Target: HalOD1 output domain-containing protein from unclassified Halomarina (possibly one domain of the full protein): MAVRTMEQIGGTDGTNAVAGQATVDWESADPIVDALVDALVEATDSDPAELDPLFEYVDPDALTALFAPQSGVQLPAVTAVRFAYGDYAVVVQQDGDVVVREQ

Starting binder, a 77-residue minibinder: GVILRAGGIEVELPDEENVREKSAGKSRYIDEEELEAIVRVLREGPFPATDEDGRRYTAYPVRLPDGSLALELRPAN

Computed backbone of the complex, before any changes:
């Protein structure tokens, strides 16, 4: 698995380990934001209320619009978005995975 | 896929389905709602872009004569 190796856990040399992750639940009220918060809470070991606002780093409504499921058209708009959140790299993937790694 | 970059954010586009043509230096089709969301995520444009082979471009939103939108990939200097 790309995010975990047998001998290199926790952000080593050539591959940074996953610090947090979540899967988007499209049935939730705010699927992308909820997944981002969950992954960042895990990565930072913080209370959700202590996270910096996501809007400082990315427009969460625009991000949601890019990944939201669409009826009638099966073409994805994007396959992934990557942005920095403080010392972390955050990747949101079209398959619904959110992965946070230290930079 | 082609990666657009601006402001420390990267957006990866699908290889074929959101792109109408495969010729180097030609416009890539995009619908208006997708372009608007990309611009809001990246917060600025035109967009530095890189293809899978590492070739660098600048992607420009253009209005085609039939009224549709495309991203025109121009080789970077």

Every structure and binding outcome below was computed from modelled interfaces, and none has been measured.

## Mutant 1: L13N

L13N in the binder was expected to lower affinity for the target, and by a large margin. L13 sat on the binder's second strand, where it lightly touched the target's A77, V78 and T79. With N13, the model no longer placed the binder reliably, so no new contacts could be read. A likely reason is polarity: asparagine is a poor substitute for leucine beside alanine and valine. The starting design remained the working design.

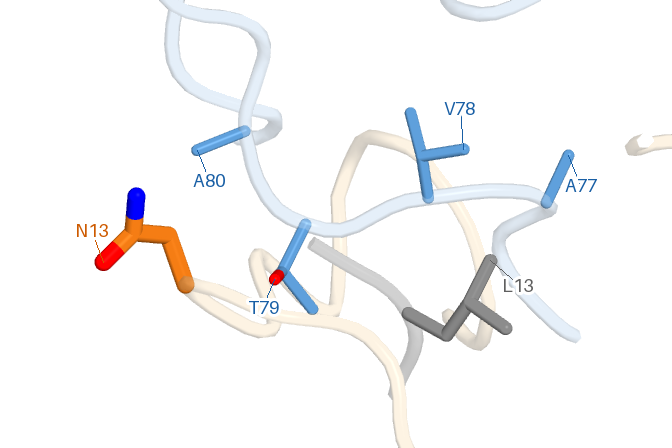
Close-up of L13N, with the old side chain in gray, the new one in orange and the target's A77, V78, T79 and A80 in blue, the mutant laid onto the earlier design's pose. These views use one predicted model apiece and draw its polar contacts as dashes; the text goes by what most predictions agree on, which may be fewer bonds.

## Mutant 2: R40T

R40T, when placed in the working design, was predicted to shift binding to the target unfavorably. R40, on the binder's first helix, had formed a salt bridge with the target's D59 and lain against its A62. T40 still touched both residues, but threonine has no charge to offer D59, and that loss probably mattered. The binder's I38 gained a contact with the target's L66, which evidently did not compensate. The replacement was dropped.

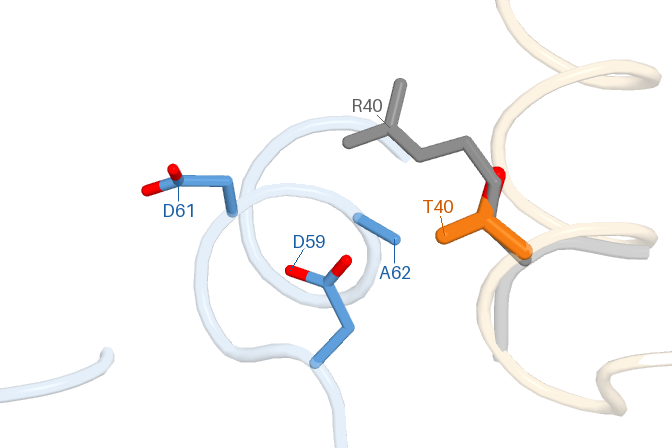
Close-up of R40T, with the target's D59, D61 and A62 drawn.

## Mutant 3: N18V and A37I

The double mutant N18V with A37I received a neutral predicted verdict for binding. N18, in a loop, had only grazed the target's L75, and V18 made no lasting contact. On the first helix, A37 had touched the target's L66, while the larger I37 reached A62, A65 and L66. The added apolar contact brought no predicted benefit, and because the two replacements came together, their separate effects are unknown. The working design stayed unchanged.

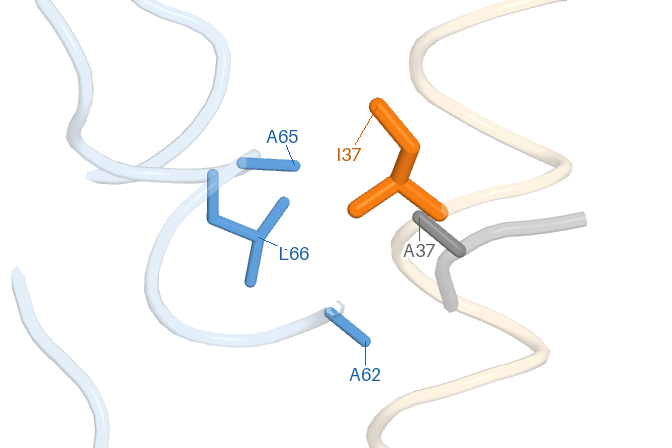
Close-up of A37I, with the target's A62, A65 and L66 drawn.

## Mutant 4: I9L

I9L in the binder was expected to lower affinity for the target. I9 lay on the second strand against the target's F83. L9 kept that contact and added one with the target's V58, while the binder's L13 settled against V78. Leucine and isoleucine are equally apolar and nearly the same size, so the contacts do not explain the loss. The working design kept its isoleucine.

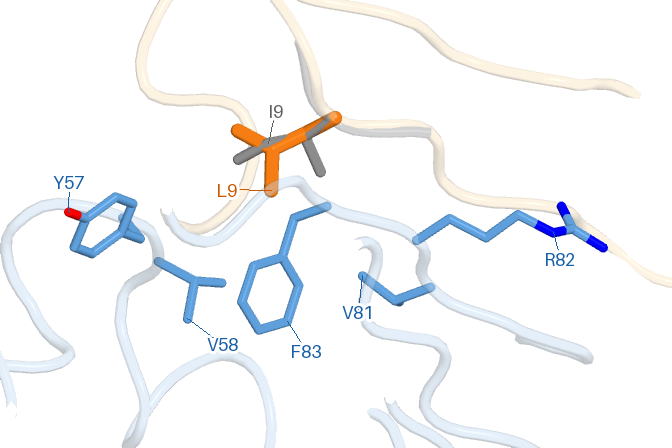
Close-up of I9L, with the target's Y57, V58, V81, R82 and F83 drawn.

## Mutant 5: E10R, L13Q and P14I

E10R, L13Q and P14I, placed together in the working design, were predicted to shift binding strongly against the target. E10 and L13 belonged to the second strand, and P14 to the loop just after it. E10 had paired backbone to backbone with the target's R82 and also rested against that residue. L13 had brushed A77, V78 and T79, and P14 had covered P76 through T79. The triple mutant had no dependable modelled position. Placing R10 near the target's R82 may have brought like charges together, but the three effects cannot be separated. None was kept.

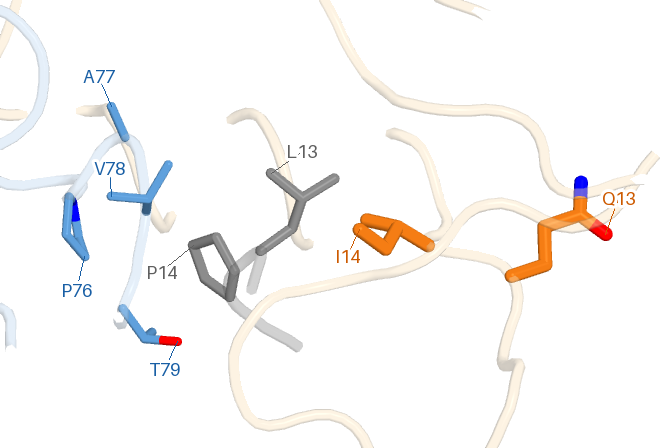
Close-up of L13Q and P14I, with the target's P76, A77, V78 and T79 drawn and the mutant laid onto the earlier design's pose.

## Mutant 6: E12M

E12M was judged neutral for binding, again by prediction. E12 sat mid-strand, and its backbone hydrogen-bonded to the target's T79 and A80. M12 kept all of those bonds, and its side chain added a contact with A80. Since the backbone did the same work in both versions, the identity of the side chain probably counted for little here. The replacement was not carried forward.

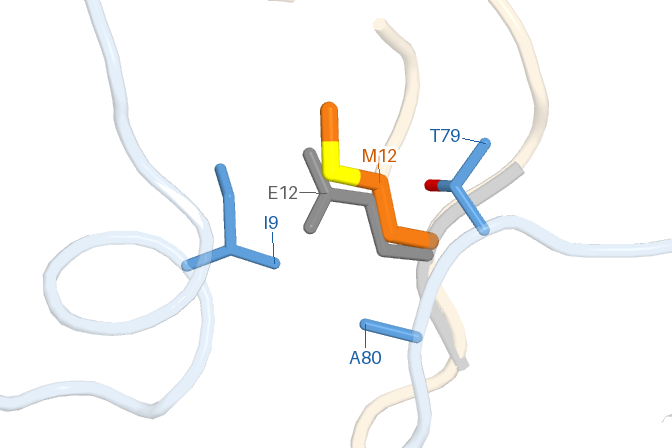
Close-up of E12M, with the target's I9, T79 and A80 drawn and the old binder laid onto the new pose.

## Mutant 7: V11F and N18L

V11F with N18L in the binder was expected to lower affinity for the target greatly. V11, on the second strand, had fitted against the target's V78 and V81, while N18 had only skimmed L75. The model gave no trustworthy arrangement for the double mutant. Phenylalanine is much bulkier than valine and may have been crowded at position 11, but N18L changed at the same time, so the blame cannot be assigned. The working design stood.

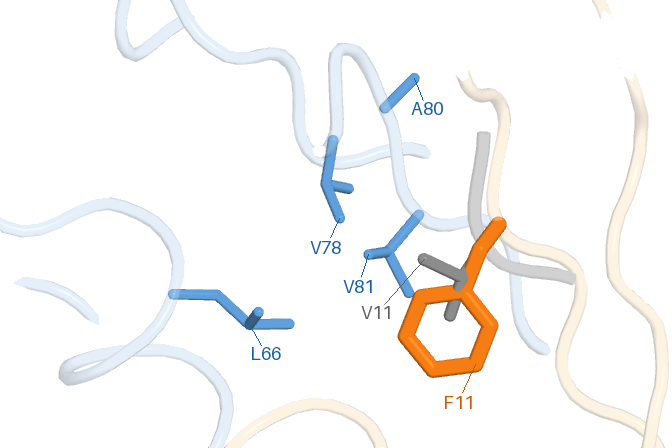
Close-up of V11F, with the target's L66, V78, A80 and V81 drawn.

## Mutant 8: K26W

K26W, when placed in the working design, was predicted to shift binding to the target favorably. Position 26 lay on the binder's third strand, and neither the lysine nor the tryptophan made a steady contact with the target. No other contact was seen to change, so the interface offers no explanation for the gain. K26W was carried forward and became part of the working design.

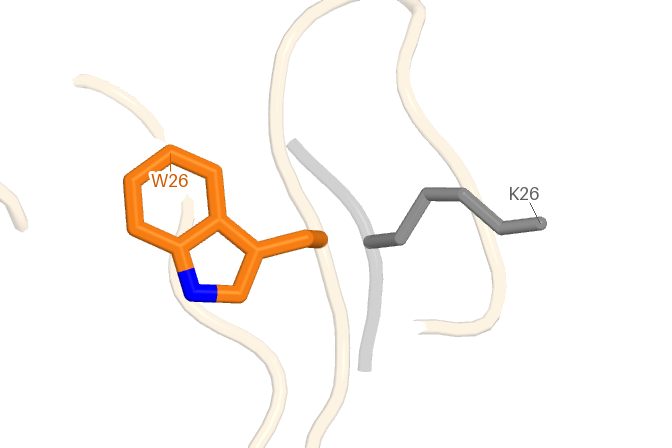
Close-up of K26W, with no target residue close enough to be drawn and the old binder laid onto the new pose.

## Mutant 9: G1P, A37P and V41A

The triple mutant G1P, A37P and V41A was predicted to be destabilizing for binding. Position 1 touched nothing on the target before or after. On the first helix, P37 met the target's A65 and L66, where A37 had met L66 alone. V41 had pressed against A62 and L66, but A41 merely grazed them. The smaller side chain at 41 may have contributed to the loss, though the grouping leaves that open. The binder's L13 also gained V78. All three replacements were set aside.

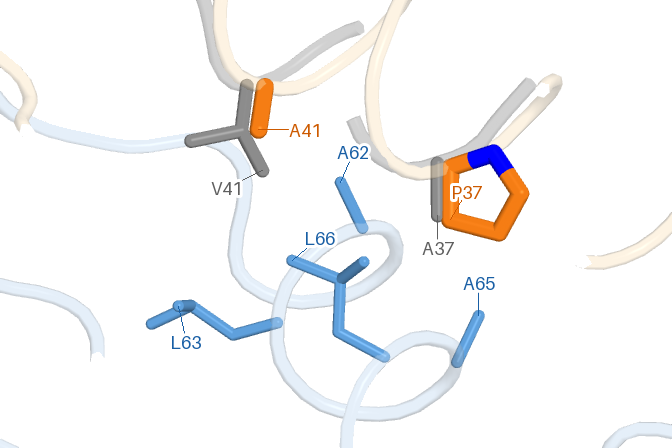
Close-up of A37P and V41A, with the target's A62, L63, A65 and L66 drawn.

## Mutant 10: L13Y, P14V and R40K

L13Y, P14V and R40K together in the binder were expected to lower affinity for the target by a wide margin. L13 and P14 had lain along the target's A77, V78 and T79, and R40 had bridged to D59 while touching A62. No reliable placement emerged for the mutant, so its contacts cannot be described. Lysine keeps arginine's positive charge, so loss of charge cannot be the reason, and the set does not show which replacement did the harm. The working design was retained.

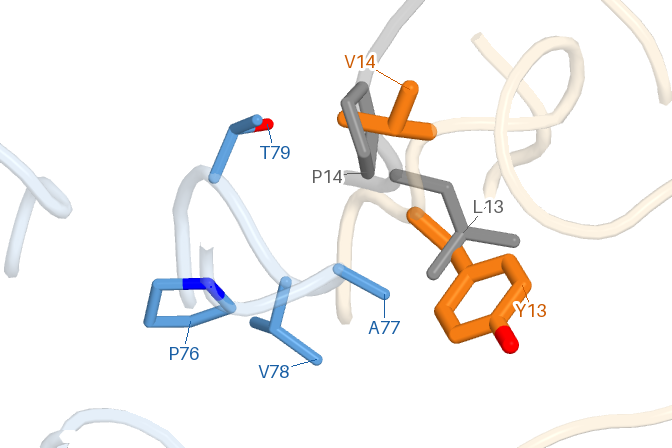
Close-up of L13Y and P14V, with the target's P76, A77, V78 and T79 drawn.

## Mutant 11: V11F

V11F, when placed in the working design, was predicted to shift binding to the target very unfavorably. F11 held V11's contacts with the target's V78 and V81 and added L66. Elsewhere in the binder, I9 gained V58, L13 gained V78, and E34 gained a side-chain hydrogen bond to the backbone of A77, while V41 lost L66. More contacts did not mean better predicted binding. The bulk of the aromatic ring probably suited this position poorly. Valine stayed.

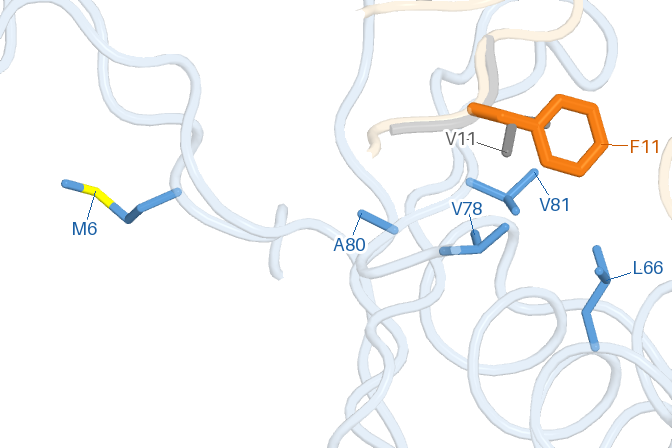
Close-up of V11F, with the target's M6, L66, V78, A80 and V81 drawn.

## Mutant 12: R28Y

R28Y earned a favorable predicted verdict for binding. Position 28 was on the third strand, and neither arginine nor tyrosine held a steady contact with the target. The one recorded change was a loss: the binder's V41 no longer touched the target's L66. The contacts therefore do not account for the improvement. R28Y joined K26W in the working design.

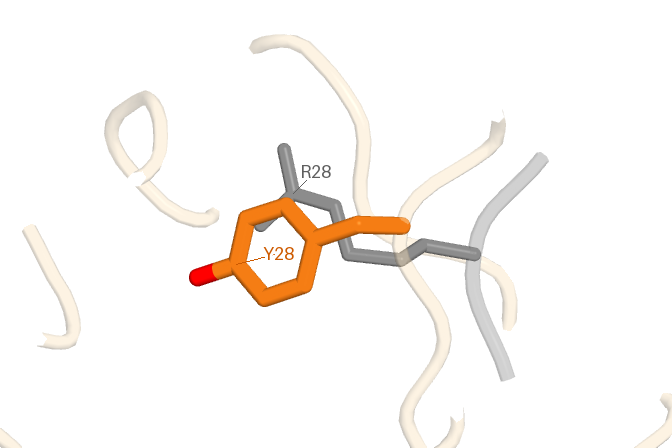
Close-up of R28Y, with no target residue close enough to be drawn.

## Mutant 13: D15S

D15S in the binder was expected to leave affinity for the target intact. This loop position made no steady contact with the target as aspartate, and none as serine. A side chain that does not meet the target can often be exchanged without much effect, which fits this result. The replacement was not adopted.

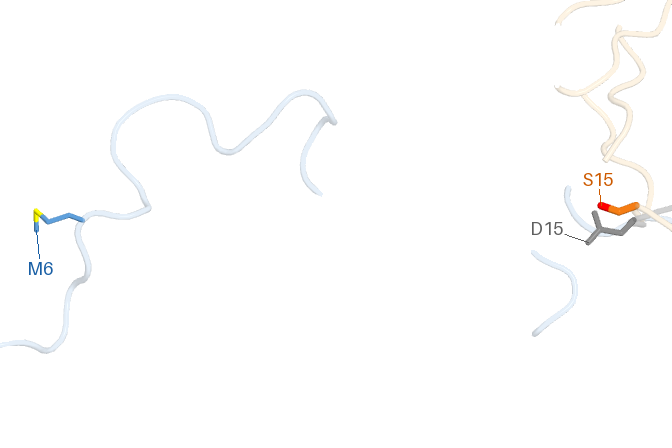
Close-up of D15S, with the target's M6 drawn.

## Mutant 14: I38D

I38D, when placed in the working design, was predicted to shift binding sharply against the target. I38 projected from the first helix onto the target's L66 and V78, both apolar. With D38, the model lost any dependable placement. Putting a negative charge where an apolar side chain had met leucine and valine is the probable cause. The isoleucine was kept.

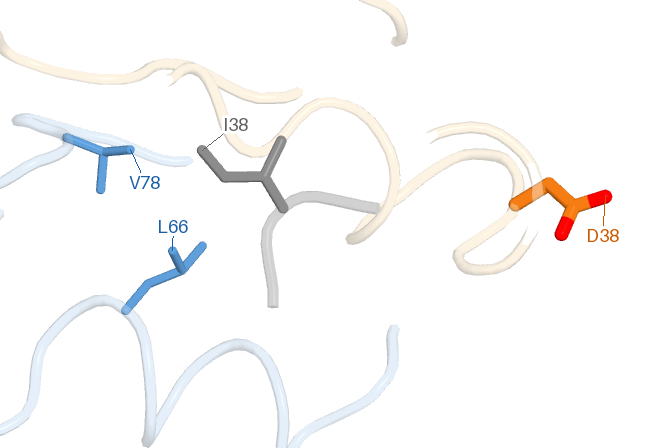
Close-up of I38D, with the target's L66 and V78 drawn and the mutant laid onto the earlier design's pose.

## Mutant 15: V41A

V41A was predicted to be destabilizing for binding. V41 had rested on the target's A62, whereas A41 made only faint contact with A62 and L66. The binder's R40 gained a salt bridge with the target's D61, but I9 lost its contact with F83. Alanine's smaller apolar surface probably served this helix position less well. The working design retained valine.

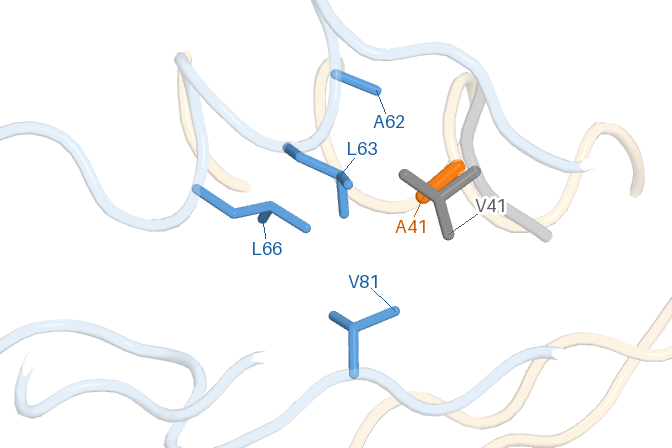
Close-up of V41A, with the target's A62, L63, L66 and V81 drawn.

## Mutant 16: G8A, P14A and L69F

G8A, P14A and L69F together in the binder were expected to raise affinity for the target. G8 had lightly touched the target's R82, F83 and A84, and A8 formed a backbone-to-backbone hydrogen bond with A84. P14 had lain against A77 and T79, and A14 made a similar backbone bond with A77. Position 69, on the sixth strand, touched nothing in either version. The binder's L13 gained V78, and Y28 and I30 both gained A77, while E12 lost A80 and I38 lost L66. The new backbone bonds may have helped, but no single replacement can be credited. All three were carried forward.

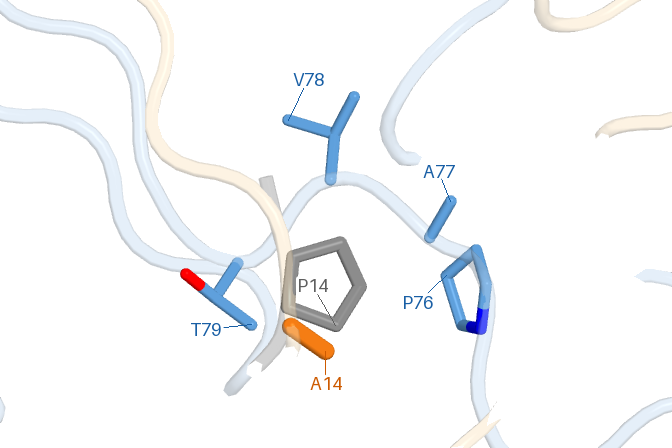
Close-up of P14A, with the target's P76, A77, V78 and T79 drawn.

## Mutant 17: V2L and G45P

V2L with G45P, when placed in the working design, was predicted to shift binding to the target favorably. V2 was on the first strand and G45 in a loop, and neither position met the target before or after. The binder's L13 gained a contact with the target's A77, but that does not reveal which replacement mattered, or how. Both entered the working design.

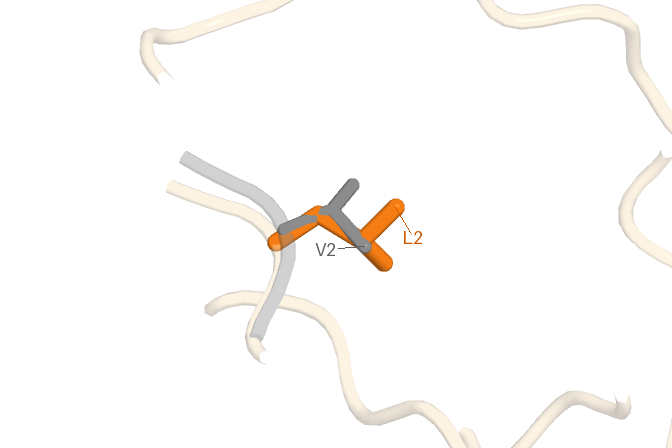
Close-up of V2L, with no target residue close enough to be drawn.

## Mutant 18: E12M

E12M, now tried in the updated working design, was predicted to be neutral for binding. The backbone bonds to the target's T79 and A80 persisted, and M12 added side-chain contacts with A80 and R82. As before, the extra contact changed little, presumably because the backbone did the main work at this position. Glutamate stayed.

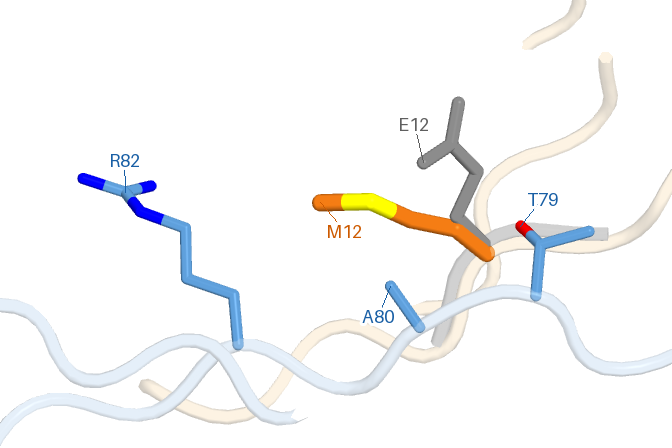
Close-up of E12M, with the target's T79, A80 and R82 drawn.

## The final design

The best design was the one carrying K26W, R28Y, G8A, P14A, L69F, V2L and G45P, and it was predicted to bind far better than the start: GLILRAGAIEVELADEENVREKSAGWSYYIDEEELEAIVRVLREPPFPATDEDGRRYTAYPVRLPDGSFALELRPAN

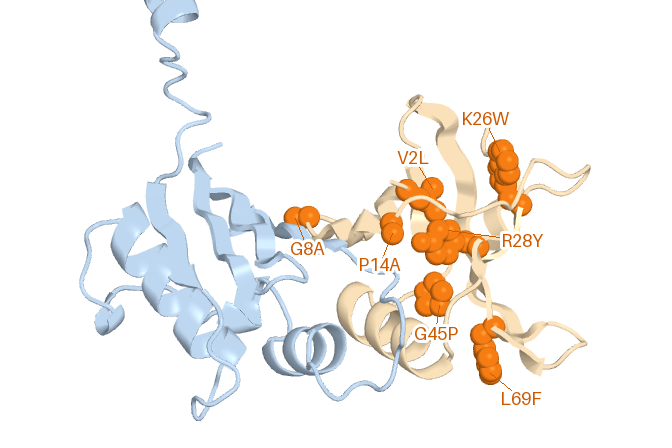
The whole final complex, with the target in pale blue, the binder in pale orange and the side chains that differ from the start as orange spheres.

## What this target wants from a binder

The predictions favor a binder that presents an edge strand and a helix. The strand, roughly positions 8 to 14, pairs by backbone with the target's 77 to 84 stretch. The helix, positions 34 to 41, lies over the target's A62, L63 and L66 and reaches A77 and V78.

On the strand, position 9 favored isoleucine over leucine, for reasons the contacts do not show. Position 11 favored valine, and phenylalanine alone was heavily penalized. Position 13 favored leucine: asparagine alone did badly, while glutamine and tyrosine failed only in groups. Position 12 accepted glutamate or methionine, as its backbone made the key bonds. Alanine at 14 came with a successful group, and isoleucine and valine there with failed ones, so that preference is tentative.

On the helix, position 38 called for an apolar side chain, not aspartate. Position 41 favored valine over alanine. Arginine at 40 outperformed threonine, which suggests a use for positive charge near the target's acidic D59 and D61; lysine was tried only in a failed group. Position 37 seemed to tolerate isoleucine, although that was tested alongside another replacement.

Positions away from the interface also deserve attention. K26W and R28Y each improved the prediction alone without touching the target when introduced. What the predictions advise against is polar or charged groups in the apolar patches, excess bulk at position 11, and the assumption that more contacts mean tighter binding.